The target is the UPF0235 protein HA274_00240, from the TACK group: MNLVETKDGTIMEVFVKPNQQQFKVALEGEEIVVFSTEEPAKNKANKEIIKELSRLFKTQVELASGATSREKKLAVKGLNKAETERIIRESGR

The starting binder is a 125-residue nanobody: QVQLVESGGGVVQPGRSLRLSCAASGSISGIYDMGWYRQAPGKQRELVASILISVSYTNYADSVKGRFTISRDNSKNTMYLQMNSLKPEDTAVYYCYAEEYDWDDDDDDDDINYWGQGTQVTVSS

Backbone model:
Amino acid sequence: MNLVETKDGTIMEVFVKPNQQQFKVALEGEEIVVFSTEEPAKNKANKEIIKELSRLFKTQVELASGATSREKKLAVKGLNKAETERIIRESGR
Amino acid sequence: QVQLVESGGGVVQPGRSLRLSCAASGSISGIYDMGWYRQAPGKQRELVASILISVSYTNYADSVKGRFTISRDNSKNTMYLQMNSLKPEDTAVYYCYAEEYDWDDDDDDDDINYWGQGTQVTVSS
Repeated sequence: MNLVETKDGTIMEVFVKPNQQQFKVALEGEEIVVFSTEEPAKNKANKEIIKELSRLFKTQVELASGATSREKKLAVKGLNKAETERIIRESGR
Repeated sequence: QVQLVESGGGVVQPGRSLRLSCAASGSISGIYDMGWYRQAPGKQRELVASILISVSYTNYADSVKGRFTISRDNSKNTMYLQMNSLKPEDTAVYYCYAEEYDWDDDDDDDDINYWGQGTQVTVSS
């Protein structure tokens, strides 16, 4: 699981699958996979991911890199690596 | 709360340019997406341009791509829409919008949190 703790929270590296039937977060091996219901065009997927992950982690989630890539880095404010990992594992089941 | 105030609208001839401004004030630290919609009489409101703030990623409607440029001045909390090569079909009321992070709500199906009051752009010969 690609998590890096920072001064202000945790950076997570995810792979995005767009155009899915429902939004969810899952682990596929060691990779965090985000299933987005939106197409990648016009920021739709990026906005869904930010909104839904902010709800999941109950804190501000910011896109740090990868605006046009399926490989994205997301900053989870105020959570350490262990807290972030726990929430991802619980959402993925 | 966030307040958005548009300016820069007006009446111009086809082929001319206008620059719209949207000044944001208030509790703006939670804003992650900003942009412009427009609405012509009798038509649905449509997205014109947007910017994803953290990475400065811009997006445009196909009808304005290559003619309009969205930008932001972080030091003034102001967003701009440079509108070049204006056409009569660009005539509309232009609204700036902002969207806030949404992390503390159990019922959250509304995407856009704030709208300006609008500025009229009229392109006529």

Residues are numbered sequentially along each chain, not by an antibody scheme. Every structure here is a model, and every verdict on whether a mutation strengthens, weakens or maintains binding comes from computation rather than measurement.

The site spans a target helix bearing Lys47, Ile50, Lys51 and Arg55, a neighbouring strand from Val61 to Ser65, and the loops around them. The nanobody's CDR1 meets the helix, CDR2 reaches the strand and the loops containing Asn43 and Ala67, and the acidic CDR3 extends along the helix toward Gln60. Each candidate is made from the best design so far, the incumbent, and compared with it.

We begin with S54Q in CDR2, and computed binding goes down sharply. The binder's Ser54 rests against target Glu62 and hydrogen-bonds to the backbone of target Leu63. With glutamine, the model cannot place the nanobody reliably. A backbone partner has little freedom to move, so a longer side chain may simply overshoot it.

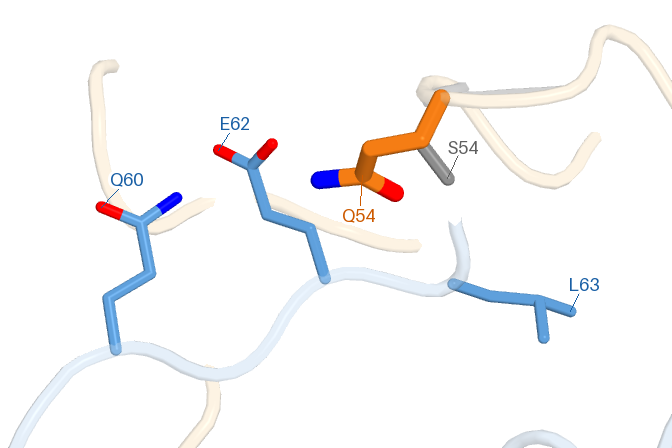
S54Q beside target Gln60, Glu62 and Leu63, with the old side chain gray, the new one orange and target residues blue. Dashes in these pictures mark polar contacts in a single prediction; the text follows the consensus of the predictions, so the two can differ.

With D111T in CDR3, computed binding goes down a long way. Asp111 forms a salt bridge with Lys51 on the target helix. Threonine is polar but neutral, and the candidate yields no dependable complex. The lost charge pair is the likely cause.

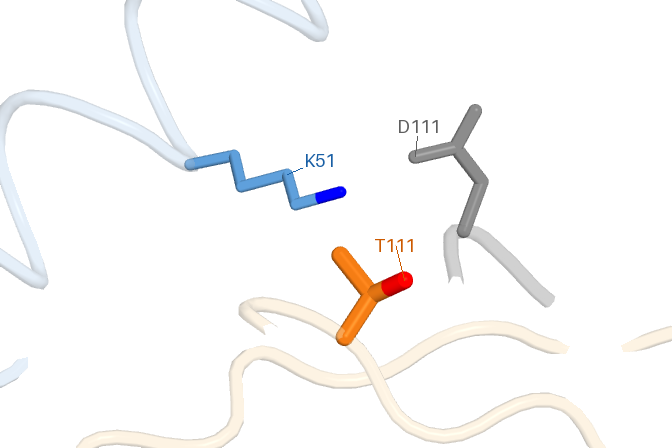
D111T laid onto the incumbent's pose, with target Lys51.

D33N, in CDR1, sends computed binding steeply down. Asp33 lies against target Lys47 and forms a salt bridge with it, while the asparagine variant has no well-defined binding mode. Because asparagine keeps nearly the same shape and removes the charge, this is a fairly clean argument that the charge matters.

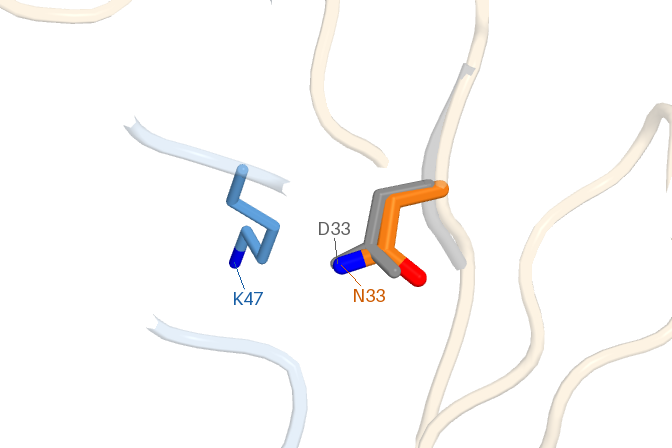
D33N laid onto the incumbent's pose, with target Lys47.

The next candidate carries L52Y in CDR2, and its computed binding goes far down. Leu52 nestles among target Asn43, Asn46 and Ile50, where the helix begins. No trustworthy pose emerges with tyrosine. A space that suits a compact aliphatic side chain plausibly has no room for a rigid ring.

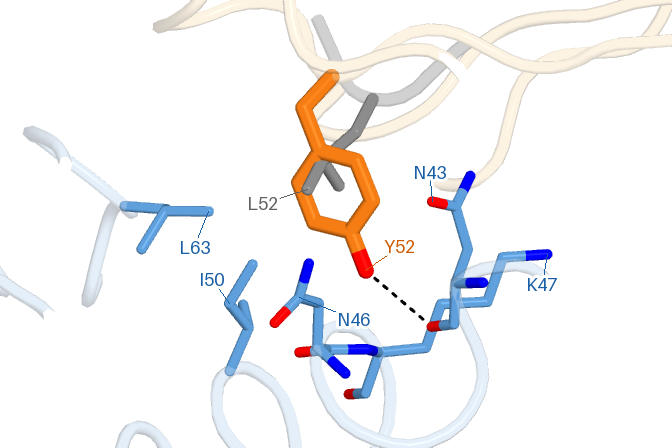
L52Y among target Asn43, Asn46, Lys47, Ile50 and Leu63.

For D108Y in CDR3, computed binding goes down by a wide margin. Asp108 touches target Arg55 and pairs with its positive charge. Tyrosine can in principle stack against arginine, but here the docking becomes uncertain. Either the missing charge or the added bulk could be responsible.

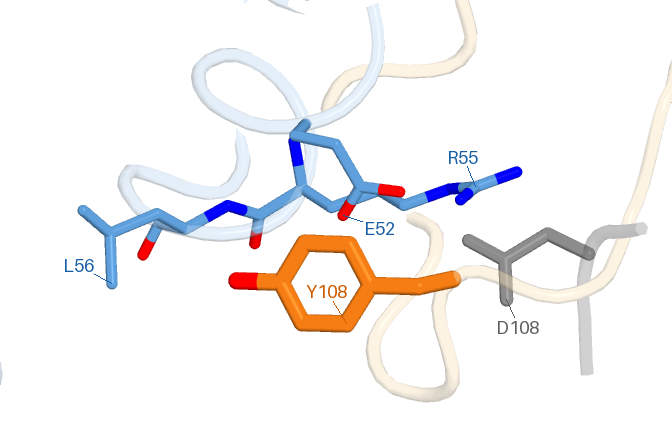
D108Y laid onto the incumbent's pose, with target Glu52, Arg55 and Leu56.

Under S54N, computed binding goes down heavily. Asparagine is shorter than glutamine, yet it too leaves the complex unresolved. Being polar is evidently not enough to replace the binder's serine, whose small hydroxyl probably has the right geometry for the backbone of target Leu63.

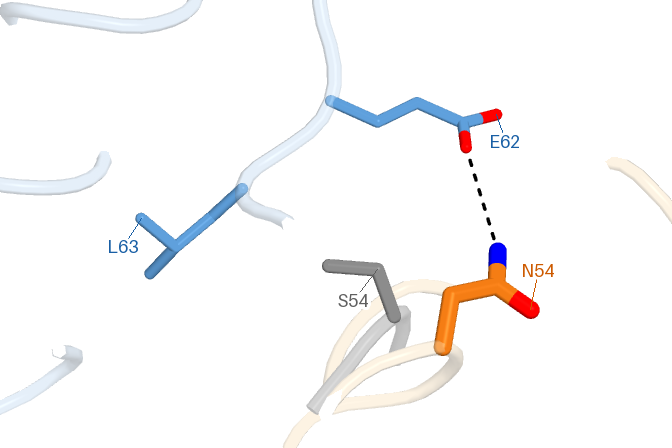
S54N beside target Glu62 and Leu63.

At the same position, S54R takes computed binding far down. Arginine might be expected to pair with target Glu62, but the model finds no convincing arrangement in which to see that. It gives up serine's short reach to the strand and brings much more bulk.

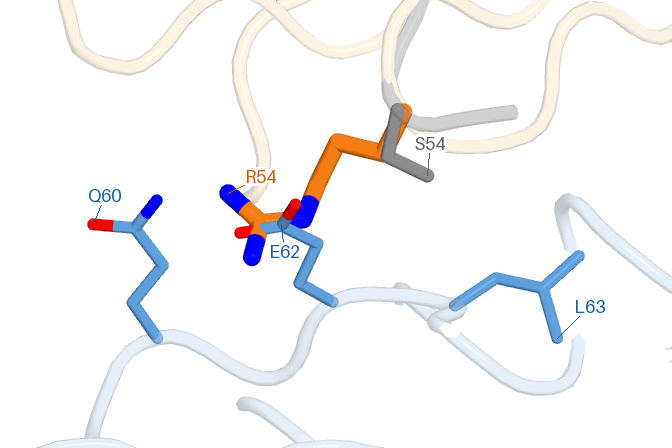
S54R laid onto the incumbent's pose, with target Gln60, Glu62 and Leu63.

Y57M changes CDR2, and computed binding goes up. Tyr57 touches target Asn43, Ala67 and Thr68. Methionine keeps those neighbours, and its own backbone now hydrogen-bonds to Asn43. A slimmer, more flexible side chain may let the loop settle closer to the target. This candidate becomes the incumbent.

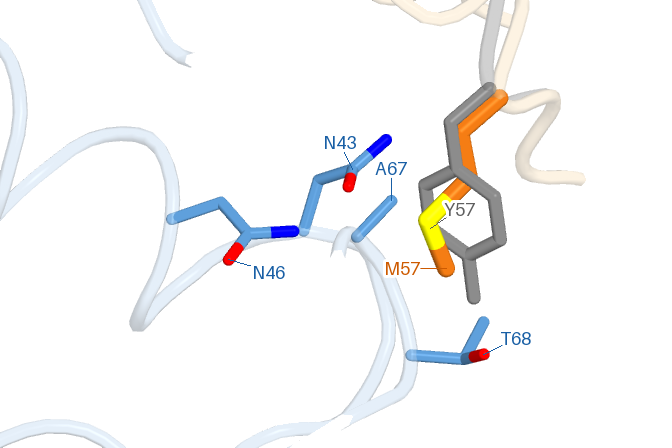
Y57M with target Asn43, Asn46, Ala67 and Thr68.

When D33N is made on the Met57 incumbent, computed binding goes down sharply. Once more the salt bridge to target Lys47 is given up and the nanobody has no reliable placement. The same result on two backgrounds strengthens the case for an acid here.

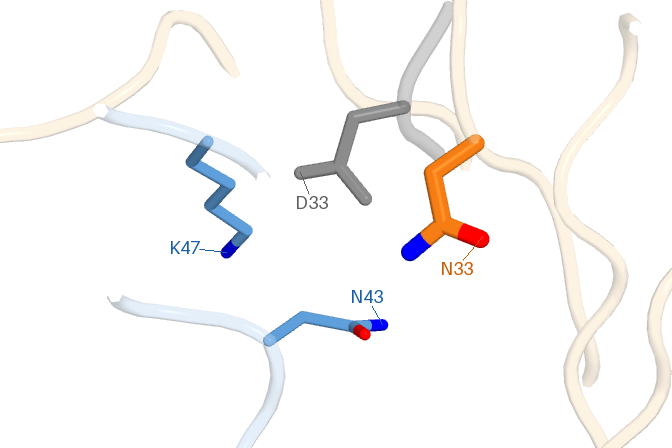
D33N with target Asn43 and Lys47.

Y101F, in CDR3, brings computed binding down a great deal. In the incumbent, Tyr101 bridges helix and strand, touching target Ile50, Gln60 and Glu62. Phenylalanine lacks only the hydroxyl, yet the predicted complex becomes unreliable. No hydrogen bond to the target is identified for that hydroxyl, so the contacts do not explain so large an effect.

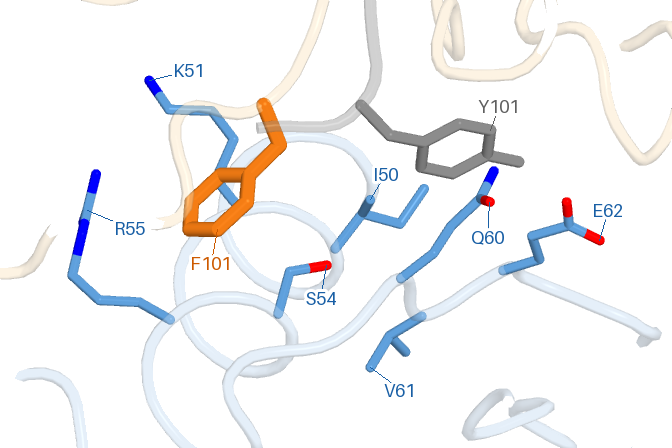
Y101F among target Ile50, Lys51, Ser54, Arg55, Gln60, Val61 and Glu62.

Computed binding goes down with D111V. Valine still touches target Lys51 but cannot form the salt bridge that aspartate makes. The effects spread: the binder's Glu99 loses its own salt bridge to Lys51 in the incumbent, and Tyr101 trades its contacts with target Gln60 and Glu62 for one with Lys51. The drop is milder than with threonine on the earlier background, but both results suggest that this lysine needs an acidic partner.

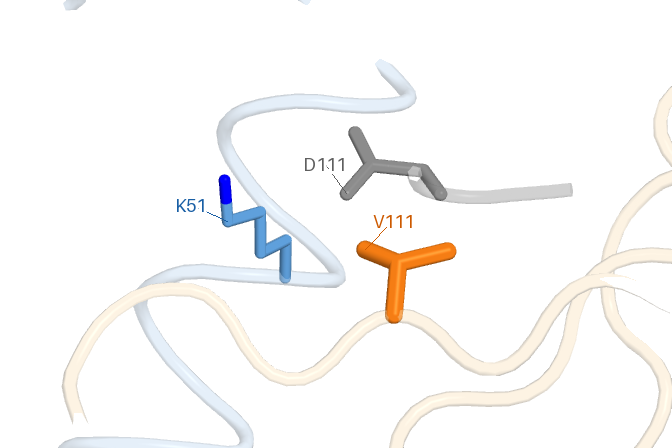
D111V beside target Lys51.

N59T, in CDR2, leaves computed binding about level. The binder's Asn59 lies against target Lys42; threonine keeps that contact and adds a hydrogen bond to target Asn43. An extra hydrogen bond need not bring a net gain, since polar groups give up bonds to water to make it. The incumbent keeps Asn59.

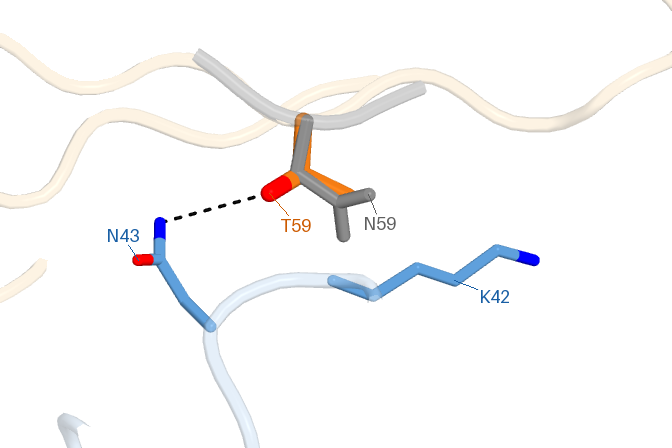
N59T with target Lys42 and Asn43.

The mutation M57H moves computed binding up. Histidine retains the backbone hydrogen bond to target Asn43 and the contacts with Asn43 and Ala67, while losing the one with Thr68. With no new interaction, the contacts do not account for the gain, though a polar side chain may be more at home among these loops. His57 is carried forward.

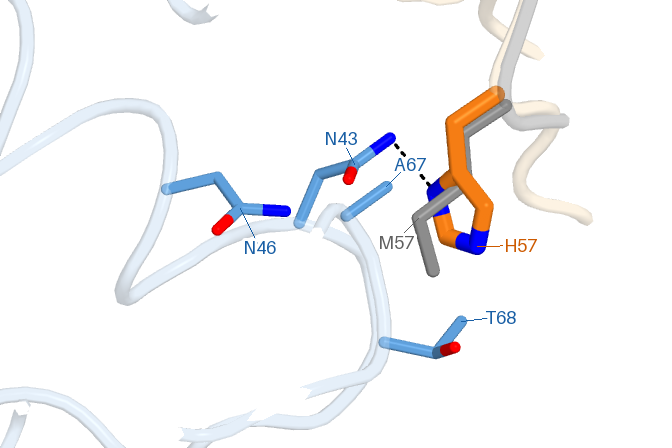
M57H with target Asn43, Asn46, Ala67 and Thr68.

With H57S, computed binding is essentially unchanged. Serine gives up histidine's close fit against target Asn43 and Ala67, but keeps the backbone hydrogen bond and adds a side-chain one to Asn43. These changes may offset each other. Methionine, histidine and serine all allow the backbone bond that tyrosine lacks, which suggests that bulk is of little use here. The incumbent retains His57.

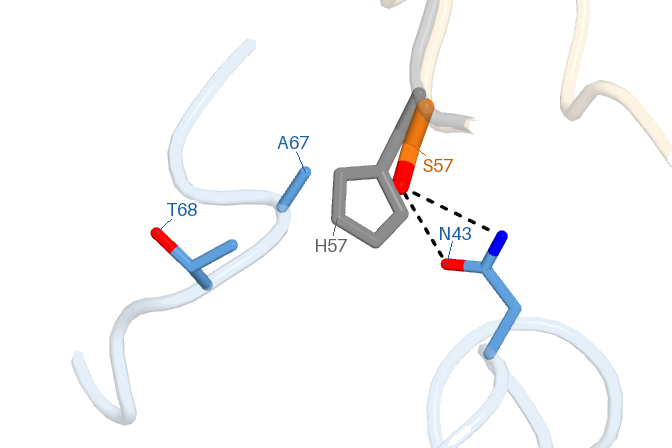
H57S with target Asn43, Ala67 and Thr68.

In CDR1, Y32N drives computed binding far down. The ring of Tyr32 lies on target Ile50 and alongside Lys47, whose side chain is hydrocarbon for most of its length. With asparagine the model settles on no credible pose. A short amide presumably cannot cover that surface.

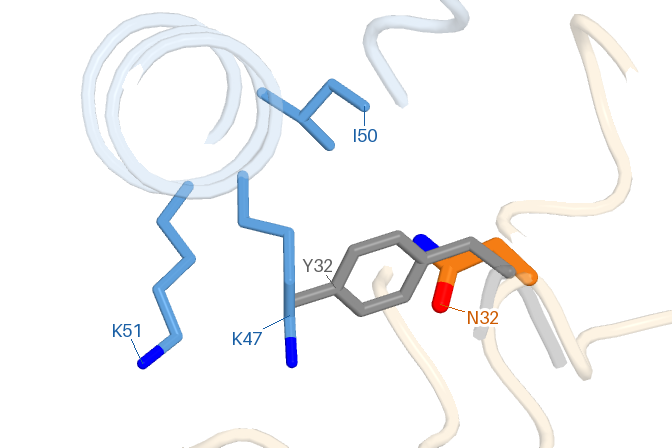
Y32N laid onto the incumbent's pose, with target Lys47, Ile50 and Lys51.

W103T alters CDR3, and computed binding goes up. Trp103 spreads over target Ser54, Lys58, Thr59 and Gln60, whereas threonine touches only Thr59 and Gln60. Meanwhile the binder's neighbouring Asp102 closes in on target Arg55, gaining a snug contact and a backbone-to-backbone hydrogen bond. Removing the large indole seems to let the loop approach the end of the helix, so a mutation can pay off through its neighbour. Thr103 joins His57 in the incumbent.

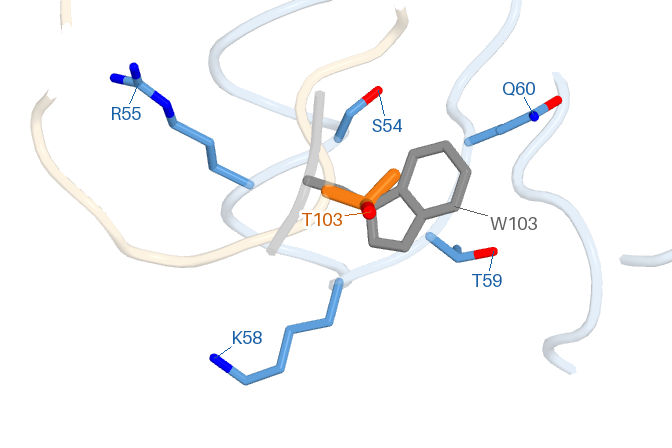
W103T with target Ser54, Arg55, Lys58, Thr59 and Gln60.

For S54K, computed binding goes down. Lysine stays against target Glu62 and forms a salt bridge with it, and the binder's Asn59 gains a hydrogen bond to the backbone of target Lys42. However, serine's bond to the Leu63 backbone disappears. The loss is smaller than for the other replacements here, which were made on a different background. Even so, the new charge pair apparently does not make up for the serine.

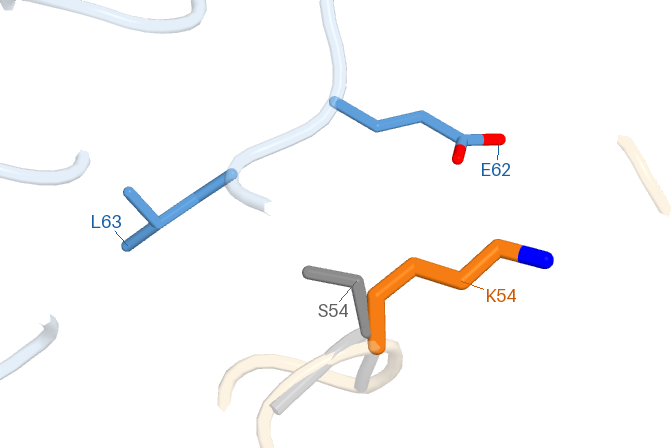
S54K beside target Glu62 and Leu63.

Y32Q pulls computed binding sharply down. Glutamine only grazes target Lys47 and Ile50, which tyrosine covers well. Over in CDR3, Asp102 also loses both its backbone hydrogen bond and its salt bridge to target Arg55. Together with the asparagine result, this suggests that the ring helps seat the whole nanobody on the helix.

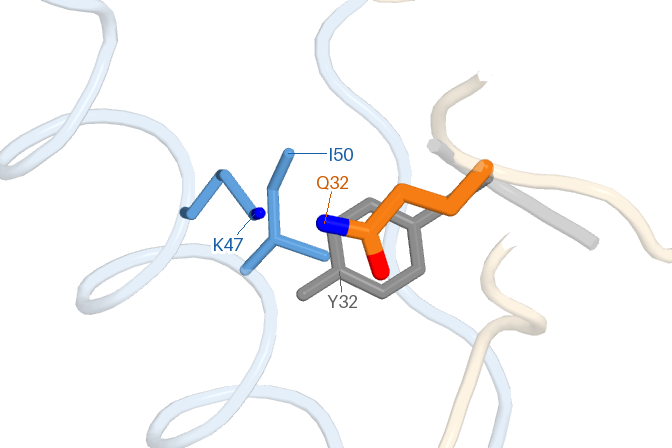
Y32Q beside target Lys47 and Ile50.

With V55Y in CDR2, computed binding goes down steeply. Val55 fits against Leu63 and Ala64 on the target strand, and the tyrosine variant cannot be positioned with any certainty. As at position 52, a large ring probably crowds a spot suited to a compact side chain.

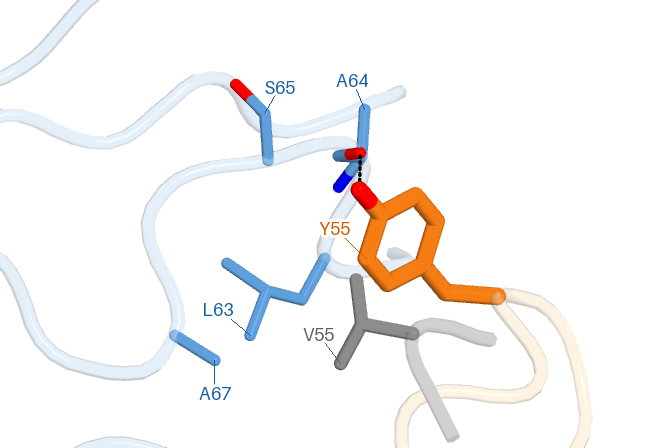
V55Y with target Leu63, Ala64, Ser65 and Ala67.

The best design overall is Y57H + W103T, reached by way of Met57. Its computed binding is far above that of the start, and its interface is predicted with confidence.

Its sequence is: QVQLVESGGGVVQPGRSLRLSCAASGSISGIYDMGWYRQAPGKQRELVASILISVSHTNYADSVKGRFTISRDNSKNTMYLQMNSLKPEDTAVYYCYAEEYDTDDDDDDDDINYWGQGTQVTVSS

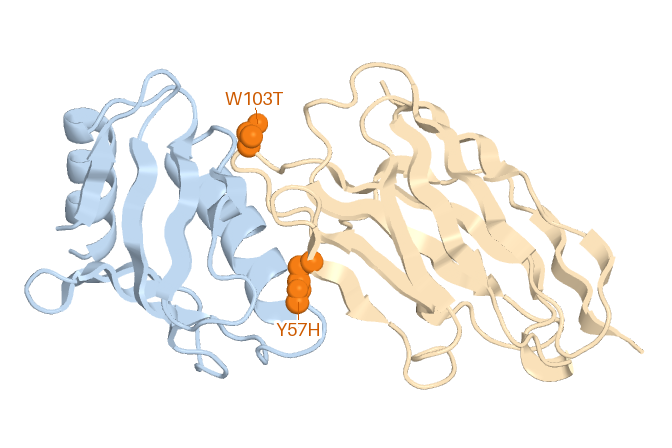
The whole final complex, with the target pale blue, the binder pale orange and the side chains that differ from the start as orange spheres.

In the final model, the binder's Asp105 forms a salt bridge with target Lys58, while Asp108 no longer contacts Arg55. His57 touches Ala67 but does not show the earlier bond to Asn43, so that bond is a tentative explanation.

What does this target want from a binder? The predictions favor acids facing its basic helix: Asp33 and Glu99 for Lys47, Asp111 for Lys51, and Asp102 for Arg55. Neutral replacements at binder positions 33, 108 and 111 all lower computed binding, while Glu99 and Asp102 are supported by their contacts alone. Around target Ile50, the predictions favor tyrosines at binder positions 32 and 101, hydroxyl included at 101, and the compact Leu52. Along the strand, they favor the binder's small Ser54 for the Leu63 backbone, with Val55 beside it.

The room for change lies at binder position 57, where histidine or serine does best, at 103, where threonine is preferred to tryptophan, and at 59, which accepts asparagine or threonine. The predictions argue against tyrosine at 52 or 55, amides at 32, and longer side chains at 54, even one that gains a salt bridge.